The starting design is a 122-residue nanobody directed at the small subunit of bacterial acetolactate synthase. Residues are numbered sequentially along each chain, rather than by an antibody convention.

Target sequence: MKHTISALVKNRPGVLAESSTAFHNNSINITSISCGETENMEVSRMVICAEGSDEDIAKVTKDLQAMDFVIKLDDLARKEFVDRELVLIKVDVNKDSMSQIMQIFEVFRADVVGMGQKTITVELSGDQERVEGLIKILHPFGIKSMCRTGMIALKRGDE

Starting design: EVQLVESGGGLVQPGGSLTLSCAASGFTVSTNGMAWYRQAPGKKRELVAGIDISGMTLYADSVKGRFTISRDNAKNSVYLQMNSLRAEDTAVYYCAAFVLESGGPKRERRYWGQGTLVTVSS

Predicted starting complex, target first:
Amino acid sequence: MKHTISALVKNRPGVLAESSTAFHNNSINITSISCGETENMEVSRMVICAEGSDEDIAKVTKDLQAMDFVIKLDDLARKEFVDRELVLIKVDVNKDSMSQIMQIFEVFRADVVGMGQKTITVELSGDQERVEGLIKILHPFGIKSMCRTGMIALKRGDE
Amino acid sequence: EVQLVESGGGLVQPGGSLTLSCAASGFTVSTNGMAWYRQAPGKKRELVAGIDISGMTLYADSVKGRFTISRDNAKNSVYLQMNSLRAEDTAVYYCAAFVLESGGPKRERRYWGQGTLVTVSS
């Protein structure tokens, strides 16, 4: 089961290390994490994506809520939210594959931001489904390297 | 300072041809990736053609077979030959270069020219 955990935390050293311990202690792998300051410089938001049973994730969230630096915690798995991720993908290209790859870029509106000798680097900013879709479709052509920011997310509406 | 200056745009009838030129300064076109993009009214800027340092070319599906990108290393310039022009090719065309930023961290950046307008209409 995929869970997206949004945490408002105090902006101090050690928060990331201490937060990751909750996941380690429950044998839950973090699949992505983003962290940055909010409109309040003393507060950061962490968005953590993890896979696990509802029970194991509940243990992790309970452990996180007990930490003194956690101001607010939400599991977005059952909530409405807006999400985005930025990805850079370096794709292998050759004369035979170029036309298909360019069509894929056009469909996804992926932006060419770099050109190597045998590769093209594209950028996509989109929701999780769109980013995963581009990666999946490009995979058979060869992805030389890829860098993902991880998901950022905010609750829908005025929250 | 990286500079790109496009020229050659204008009004042309459907089925006609134009050659766009991009004169580069502040870097060498033979050692960097170069490209042409276009932006039609109300649309995002999109890649049209590119040429890498080895001379391998790439094209958007909509222009393949009609447009040809080339470069002249002696003139430090890049060209876009546009044949069999259509109304949907009407756009501002931008030359782009993928060049290492000078000063500070050496990041690859995409630099733009000012653009040249191509209008395809009867």

The binder lies across a target strand, Asp111 to Met115, and a neighbouring helix. From CDR3, Phe98 rests along the strand, while Arg110 forms a salt bridge with target Asp111. Both Arg110 and framework Tyr37 hydrogen-bond to the backbone of target Val112.

On the helix side, CDR2 residues Met56 and Leu58, with framework Leu47, cover a patch around target Met98 and Met102. Binder Asp61 adds hydrogen bonds to target Gln103 and Glu106. All structures and binding effects here are computed, so experiments might show something different.

## Trial 1: Position 33

The binder is modified through G33L, and its predicted affinity falls sharply. Gly33, in CDR1, only grazes target Met115, and with leucine there the binder has no reliable modelled placement. The site may lack room for a side chain or need glycine's flexibility, but the contacts do not settle this.

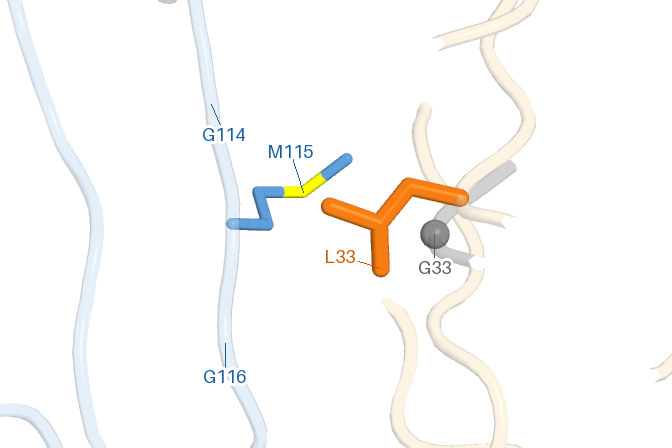
The G33L swap beside target Gly114, Met115 and Gly116, with the old side chain in gray, the new one in orange and target residues in blue. Only one of the repeated predictions is pictured each time, with dashes for its possible hydrogen bonds; some don't hold up in repeat predictions, and the text doesn't count them.

## Trial 2: Isoleucine at 50

With G50I, predicted affinity is roughly retained from the running best. Gly50, in CDR2, hardly reaches target Met115, whereas isoleucine packs against both it and Met102. Packing also grows elsewhere, but binder Tyr37 loses its hydrogen bond to target Val112. Gains and losses may cancel, and the swap is not kept.

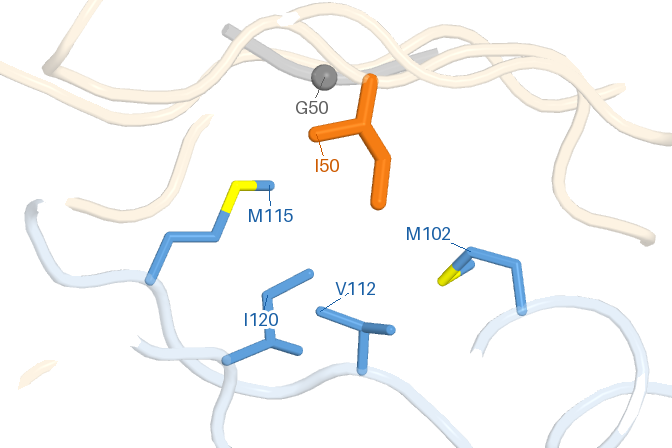
The G50I swap with target Met102, Val112, Met115 and Ile120.

## Trial 3: Positions 59 and 98

With the running best as the baseline, Y59L plus F98M greatly lowers predicted affinity. Binder Tyr59 only brushes target Met102, while Phe98 lies along the target strand from Val112 to Met115. Losing the ring at 98 is a plausible cause, but the variant cannot be placed with confidence and neither swap is tested alone.

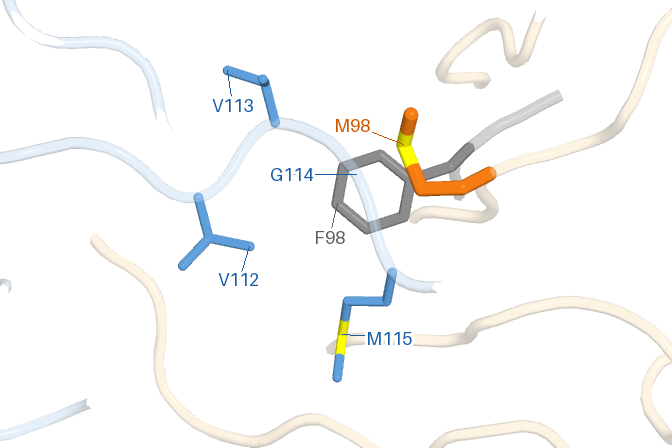
The F98M swap with target Val112, Val113, Gly114 and Met115.

## Trial 4: Aspartate at 50

If we introduce G50D, we see much looser predicted binding. No dependable bound arrangement emerges. Since the larger isoleucine is tolerated here, charge is a likelier problem than size: a carboxylate beside target Met115 would probably give up water without finding a polar partner. The starting design remains the running best.

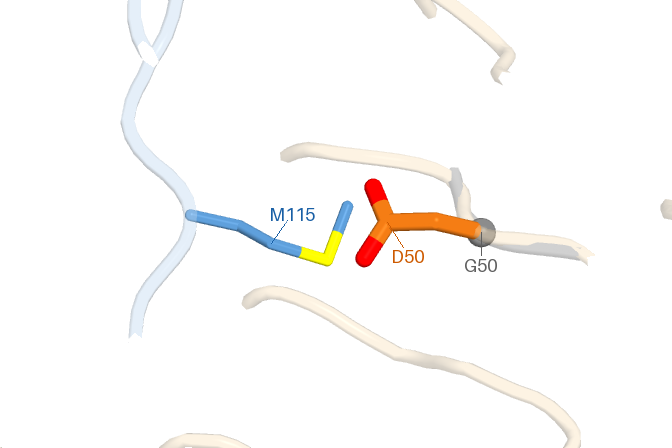
The G50D variant laid onto the earlier design's pose, beside target Met115.

## Trial 5: Positions 52 and 58

The variant carrying D52S and L58F is predicted to bind more strongly. Binder Phe58 keeps leucine's contacts with target Met98 and Met102 and extends to Met115 and Ile120, spanning the nonpolar surface between helix and strands. Ser52, like the aspartate before it, makes only glancing contact.

Nearby, binder Ser54 gains a hydrogen bond to the backbone of target Gln117, and binder Ile53 and Glu108 gain packing, although Tyr37 loses its bond. The ring's reach is an attractive explanation, but the two swaps cannot be separated. Both are carried into the new running best.

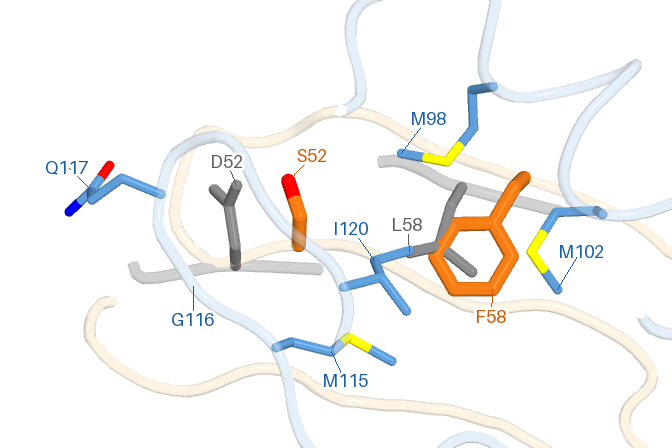
The L58F and D52S swaps with target Met98, Met102, Met115, Gly116, Gln117 and Ile120.

## Trial 6: Positions 58 and 108

Through F58W and E108F the binder is modified again, and its predicted affinity drops steeply. Trp58 retains only target Met98 from the patch that phenylalanine covers. Binder Glu108 packs against target Gly114 and hydrogen-bonds to the Met115 backbone, whereas Phe108 merely skims Val113. A poorly fitting indole, the lost polar bond or both could be responsible.

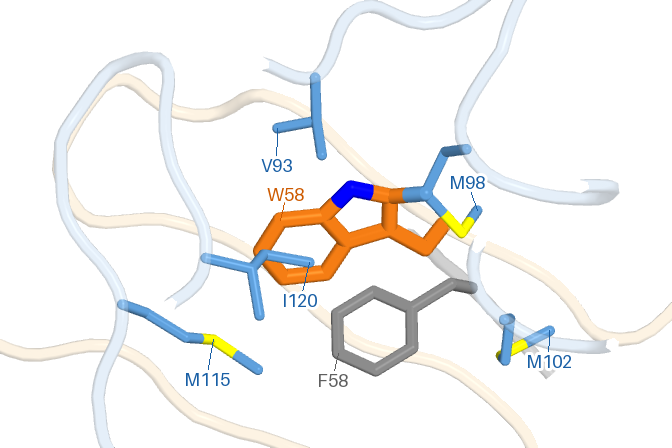
The F58W swap with target Val93, Met98, Met102, Met115 and Ile120.

## Trial 7: Positions 35 and 54

For A35W with S54Y, predicted affinity is greatly diminished versus the running best. Binder Ala35 sits just within reach of target Met115, and Ser54 bonds to the target backbone at Gln117. Both small residues become large aromatics, and no convincing complex results. Crowding at either site is a reasonable guess.

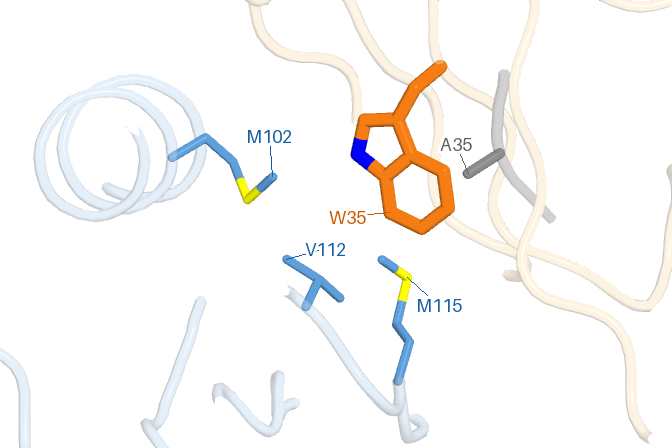
The A35W swap with target Met102, Val112 and Met115.

## Trial 8: Leucine at 52

Taking the running best as the baseline, S52L raises predicted affinity. Where serine scarcely meets the target, leucine packs against its Met115, Gln117, Lys118 and Ile120. The binder's main chain also engages: Ile53 forms a backbone-to-backbone hydrogen bond with target Gly116, and the Ser54 backbone bonds to target Gln117.

Leucine probably fills a partly nonpolar hollow and settles CDR2 against the target loop. This appears to outweigh losses elsewhere, including the bond from binder Asp61 to target Glu106. S52L joins the running best.

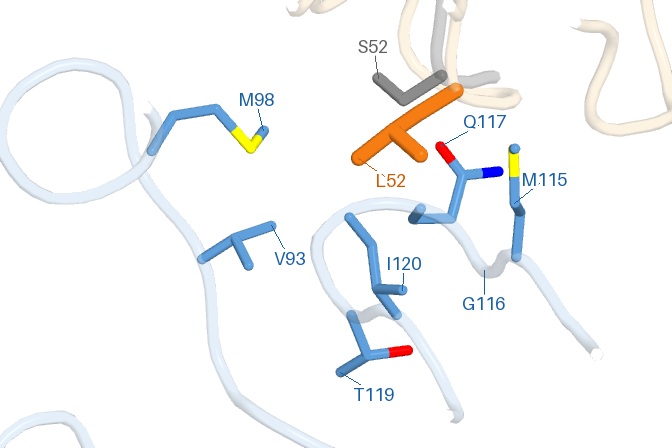
The S52L swap with target Val93, Met98, Met115, Gly116, Gln117, Thr119 and Ile120.

## Trial 9: Methionine at 52

If we introduce L52M, modelled binding stays about steady. Methionine keeps target Lys118 and Ile120 but trades Met115 and Gln117 for Val93 and Thr119. The backbone bonds of binder Ile53 and Ser54 disappear, while that of Asp61 returns. A flexible nonpolar chain seems to offer a comparable fit, and Leu52 stays.

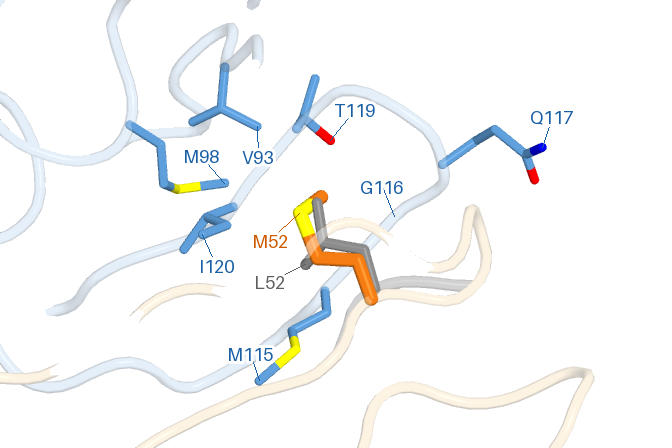
The L52M swap with target Val93, Met98, Met115, Gly116, Gln117, Thr119 and Ile120.

## Trial 10: Asparagine at 52

The L52N variant is expected to bind less strongly. Asparagine hydrogen-bonds to the backbone of target Gln117 but gives up leucine's packing, and binder Ile53 and Ser54 lose their backbone bonds. Methionine loses those same bonds at no clear cost, so the missing nonpolar contact is the likelier explanation.

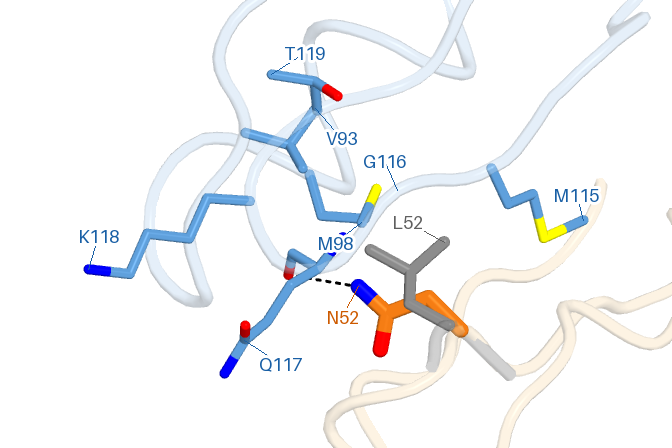
The L52N swap with target Val93, Met98, Met115, Gly116, Gln117, Lys118 and Thr119.

## Trial 11: Positions 53 and 98

The binder is altered through I53D and F98P, and its computed affinity falls a long way. Asp53 still touches target Gln117 but lacks isoleucine's packing and backbone bond with Gly116. Pro98 reaches only Val113 and Met115 of the target strand, and binder Glu108 loses its bond to that strand. CDR2 and CDR3 both lose contact, so the cost cannot be assigned to either swap.

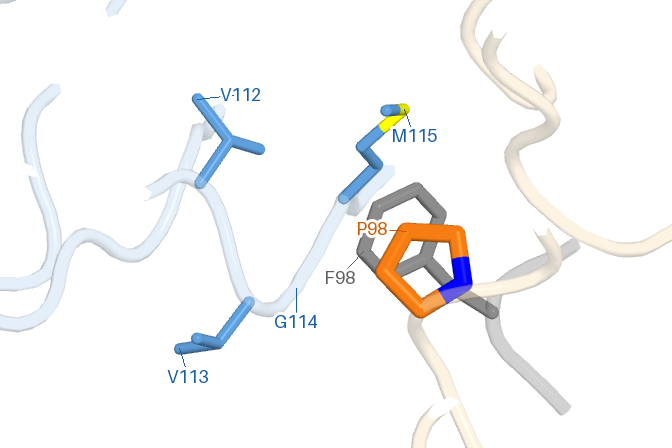
The F98P swap with target Val112, Val113, Gly114 and Met115.

## Trial 12: Leucine at 98

With F98L alone, predicted affinity is diminished relative to the running best. Leucine covers target Val113 to Met115 but misses Val112, and binder Ile53 and Glu108 lose their hydrogen bonds to the target backbone. Nonpolar character alone seems insufficient. A broad, flat ring probably suits this stretch, where target Gly114 has no side chain to cover the main chain.

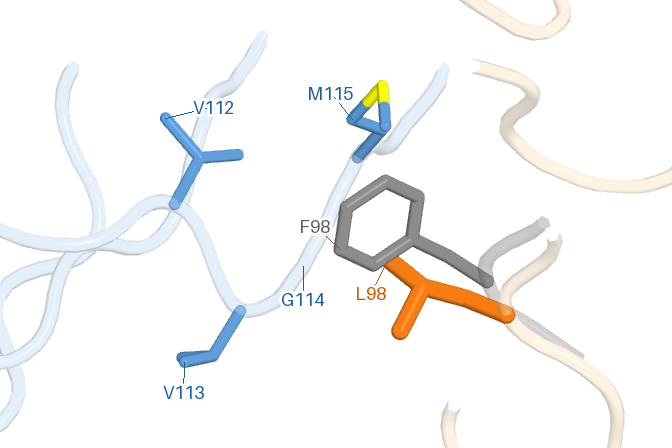
The F98L swap with target Val112, Val113, Gly114 and Met115.

## Trial 13: Position 34

Against the running best, M34F keeps predicted affinity near baseline. This CDR1 residue has only marginal contact with target Met115 as either methionine or phenylalanine, and the other contacts are unchanged. Its side chain probably contributes little to recognition, and the swap is not carried forward.

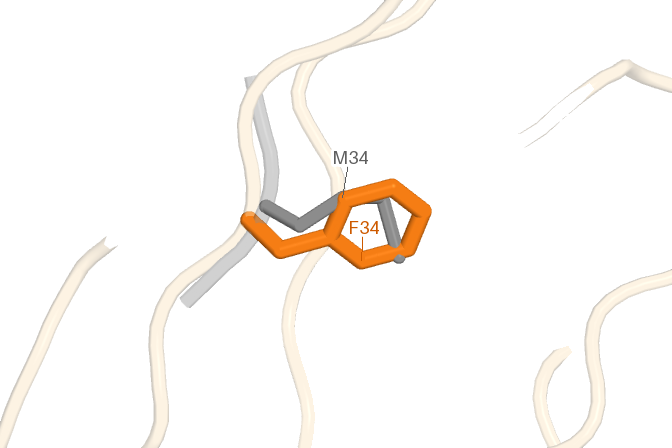
The M34F swap, with no target residue close enough to be drawn.

## Trial 14: Positions 58 and 98

If we introduce F58R and F98R together, we see far looser binding in the prediction. The binder gives up the rings that cover the target's methionine-rich patch and adjoining strand, and it finds no trustworthy placement. Burying charged groups on these largely nonpolar surfaces is probably costly, though each swap's share is unknown.

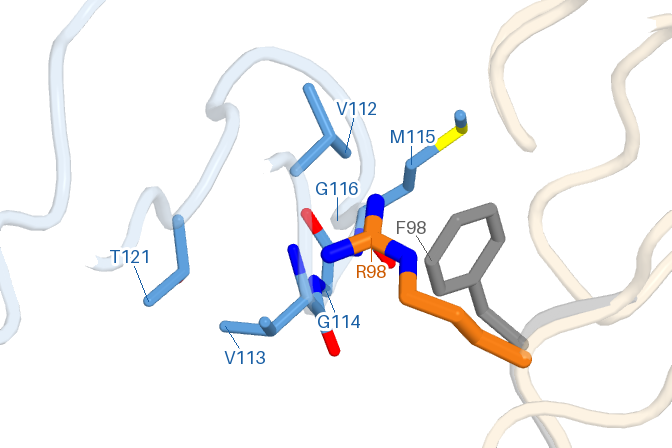
The F98R swap, with the variant laid onto the earlier design's pose, beside target Val112, Val113, Gly114, Met115, Gly116 and Thr121.

## Trial 15: Positions 54 and 98

The variant with S54T and F98L is predicted to bind far less strongly. Its position on the target is too uncertain for contacts to be read. F98L alone costs less, which suggests that threonine adds to the damage, at least in this combination. Its extra methyl group may disturb the close hydrogen bonding between binder position 54 and target Gln117.

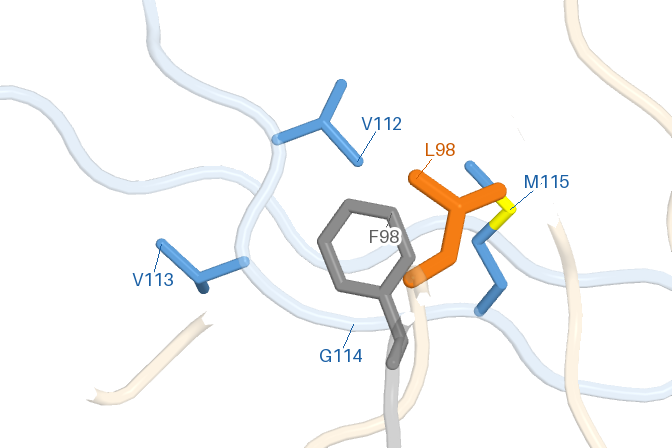
The F98L swap, with the variant laid onto the earlier design's pose, beside target Val112, Val113, Gly114 and Met115.

## Trial 16: Tyrosine at 52

With the running best as the baseline, L52Y lowers predicted affinity. Tyrosine packs widely, against target Val93, Met98, Met115, Gly116 and Thr119, and hydrogen-bonds to the Thr119 backbone. Yet it loses target Lys118 and Ile120, which leucine and methionine both reach, and binder Ile53 loses its packing and backbone bond with the target loop. The bulky ring may make its own contacts at its neighbour's expense, and Leu52 is retained.

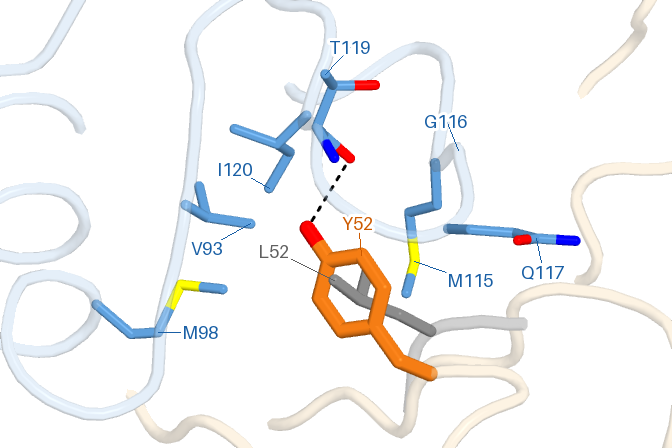
The L52Y swap with target Val93, Met98, Met115, Gly116, Gln117, Thr119 and Ile120.

## The resulting design

The best design overall differs from the start by D52L, reached by way of serine, and L58F. It is predicted to bind far better than the starting design, and its modelled interface carries moderate confidence.

Final design: EVQLVESGGGLVQPGGSLTLSCAASGFTVSTNGMAWYRQAPGKKRELVAGILISGMTFYADSVKGRFTISRDNAKNSVYLQMNSLRAEDTAVYYCAAFVLESGGPKRERRYWGQGTLVTVSS

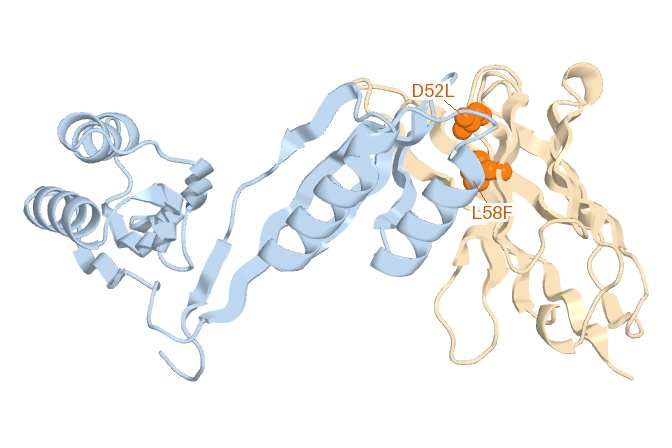
The whole final complex, with the target in pale blue, the binder in pale orange and the side chains changed by D52L and L58F as orange spheres.

## What the target wants

The predictions favor nonpolar packing around target Met115, bordered by hydrogen bonds to the target backbone. Phenylalanine is the preferred residue among those tried at binder position 98, where it lies along the strand. It also appears to suit position 58, bridging to target Met98, Met102 and Ile120, although that evidence comes from paired swaps. Position 52 does best with a medium-sized nonpolar chain, leucine or methionine.

Around this core, the favored design keeps binder Ile53 and a small Ser54 against target Gly116 and Gln117. Binder Glu108 and Arg110 bond to the strand's backbone, and Arg110 pairs with target Asp111, a contact that no trial tests.

The predictions disfavor leucine at binder positions 33 and 98, aspartate at 50, and asparagine or tyrosine at 52. Paired swaps also caution against added bulk at 35 and 54, tryptophan at 58 with phenylalanine at 108, and charge at 53, 58 and 98. Extra contact seems to help when the side chain matches the nonpolar surface and leaves its neighbours seated on the target.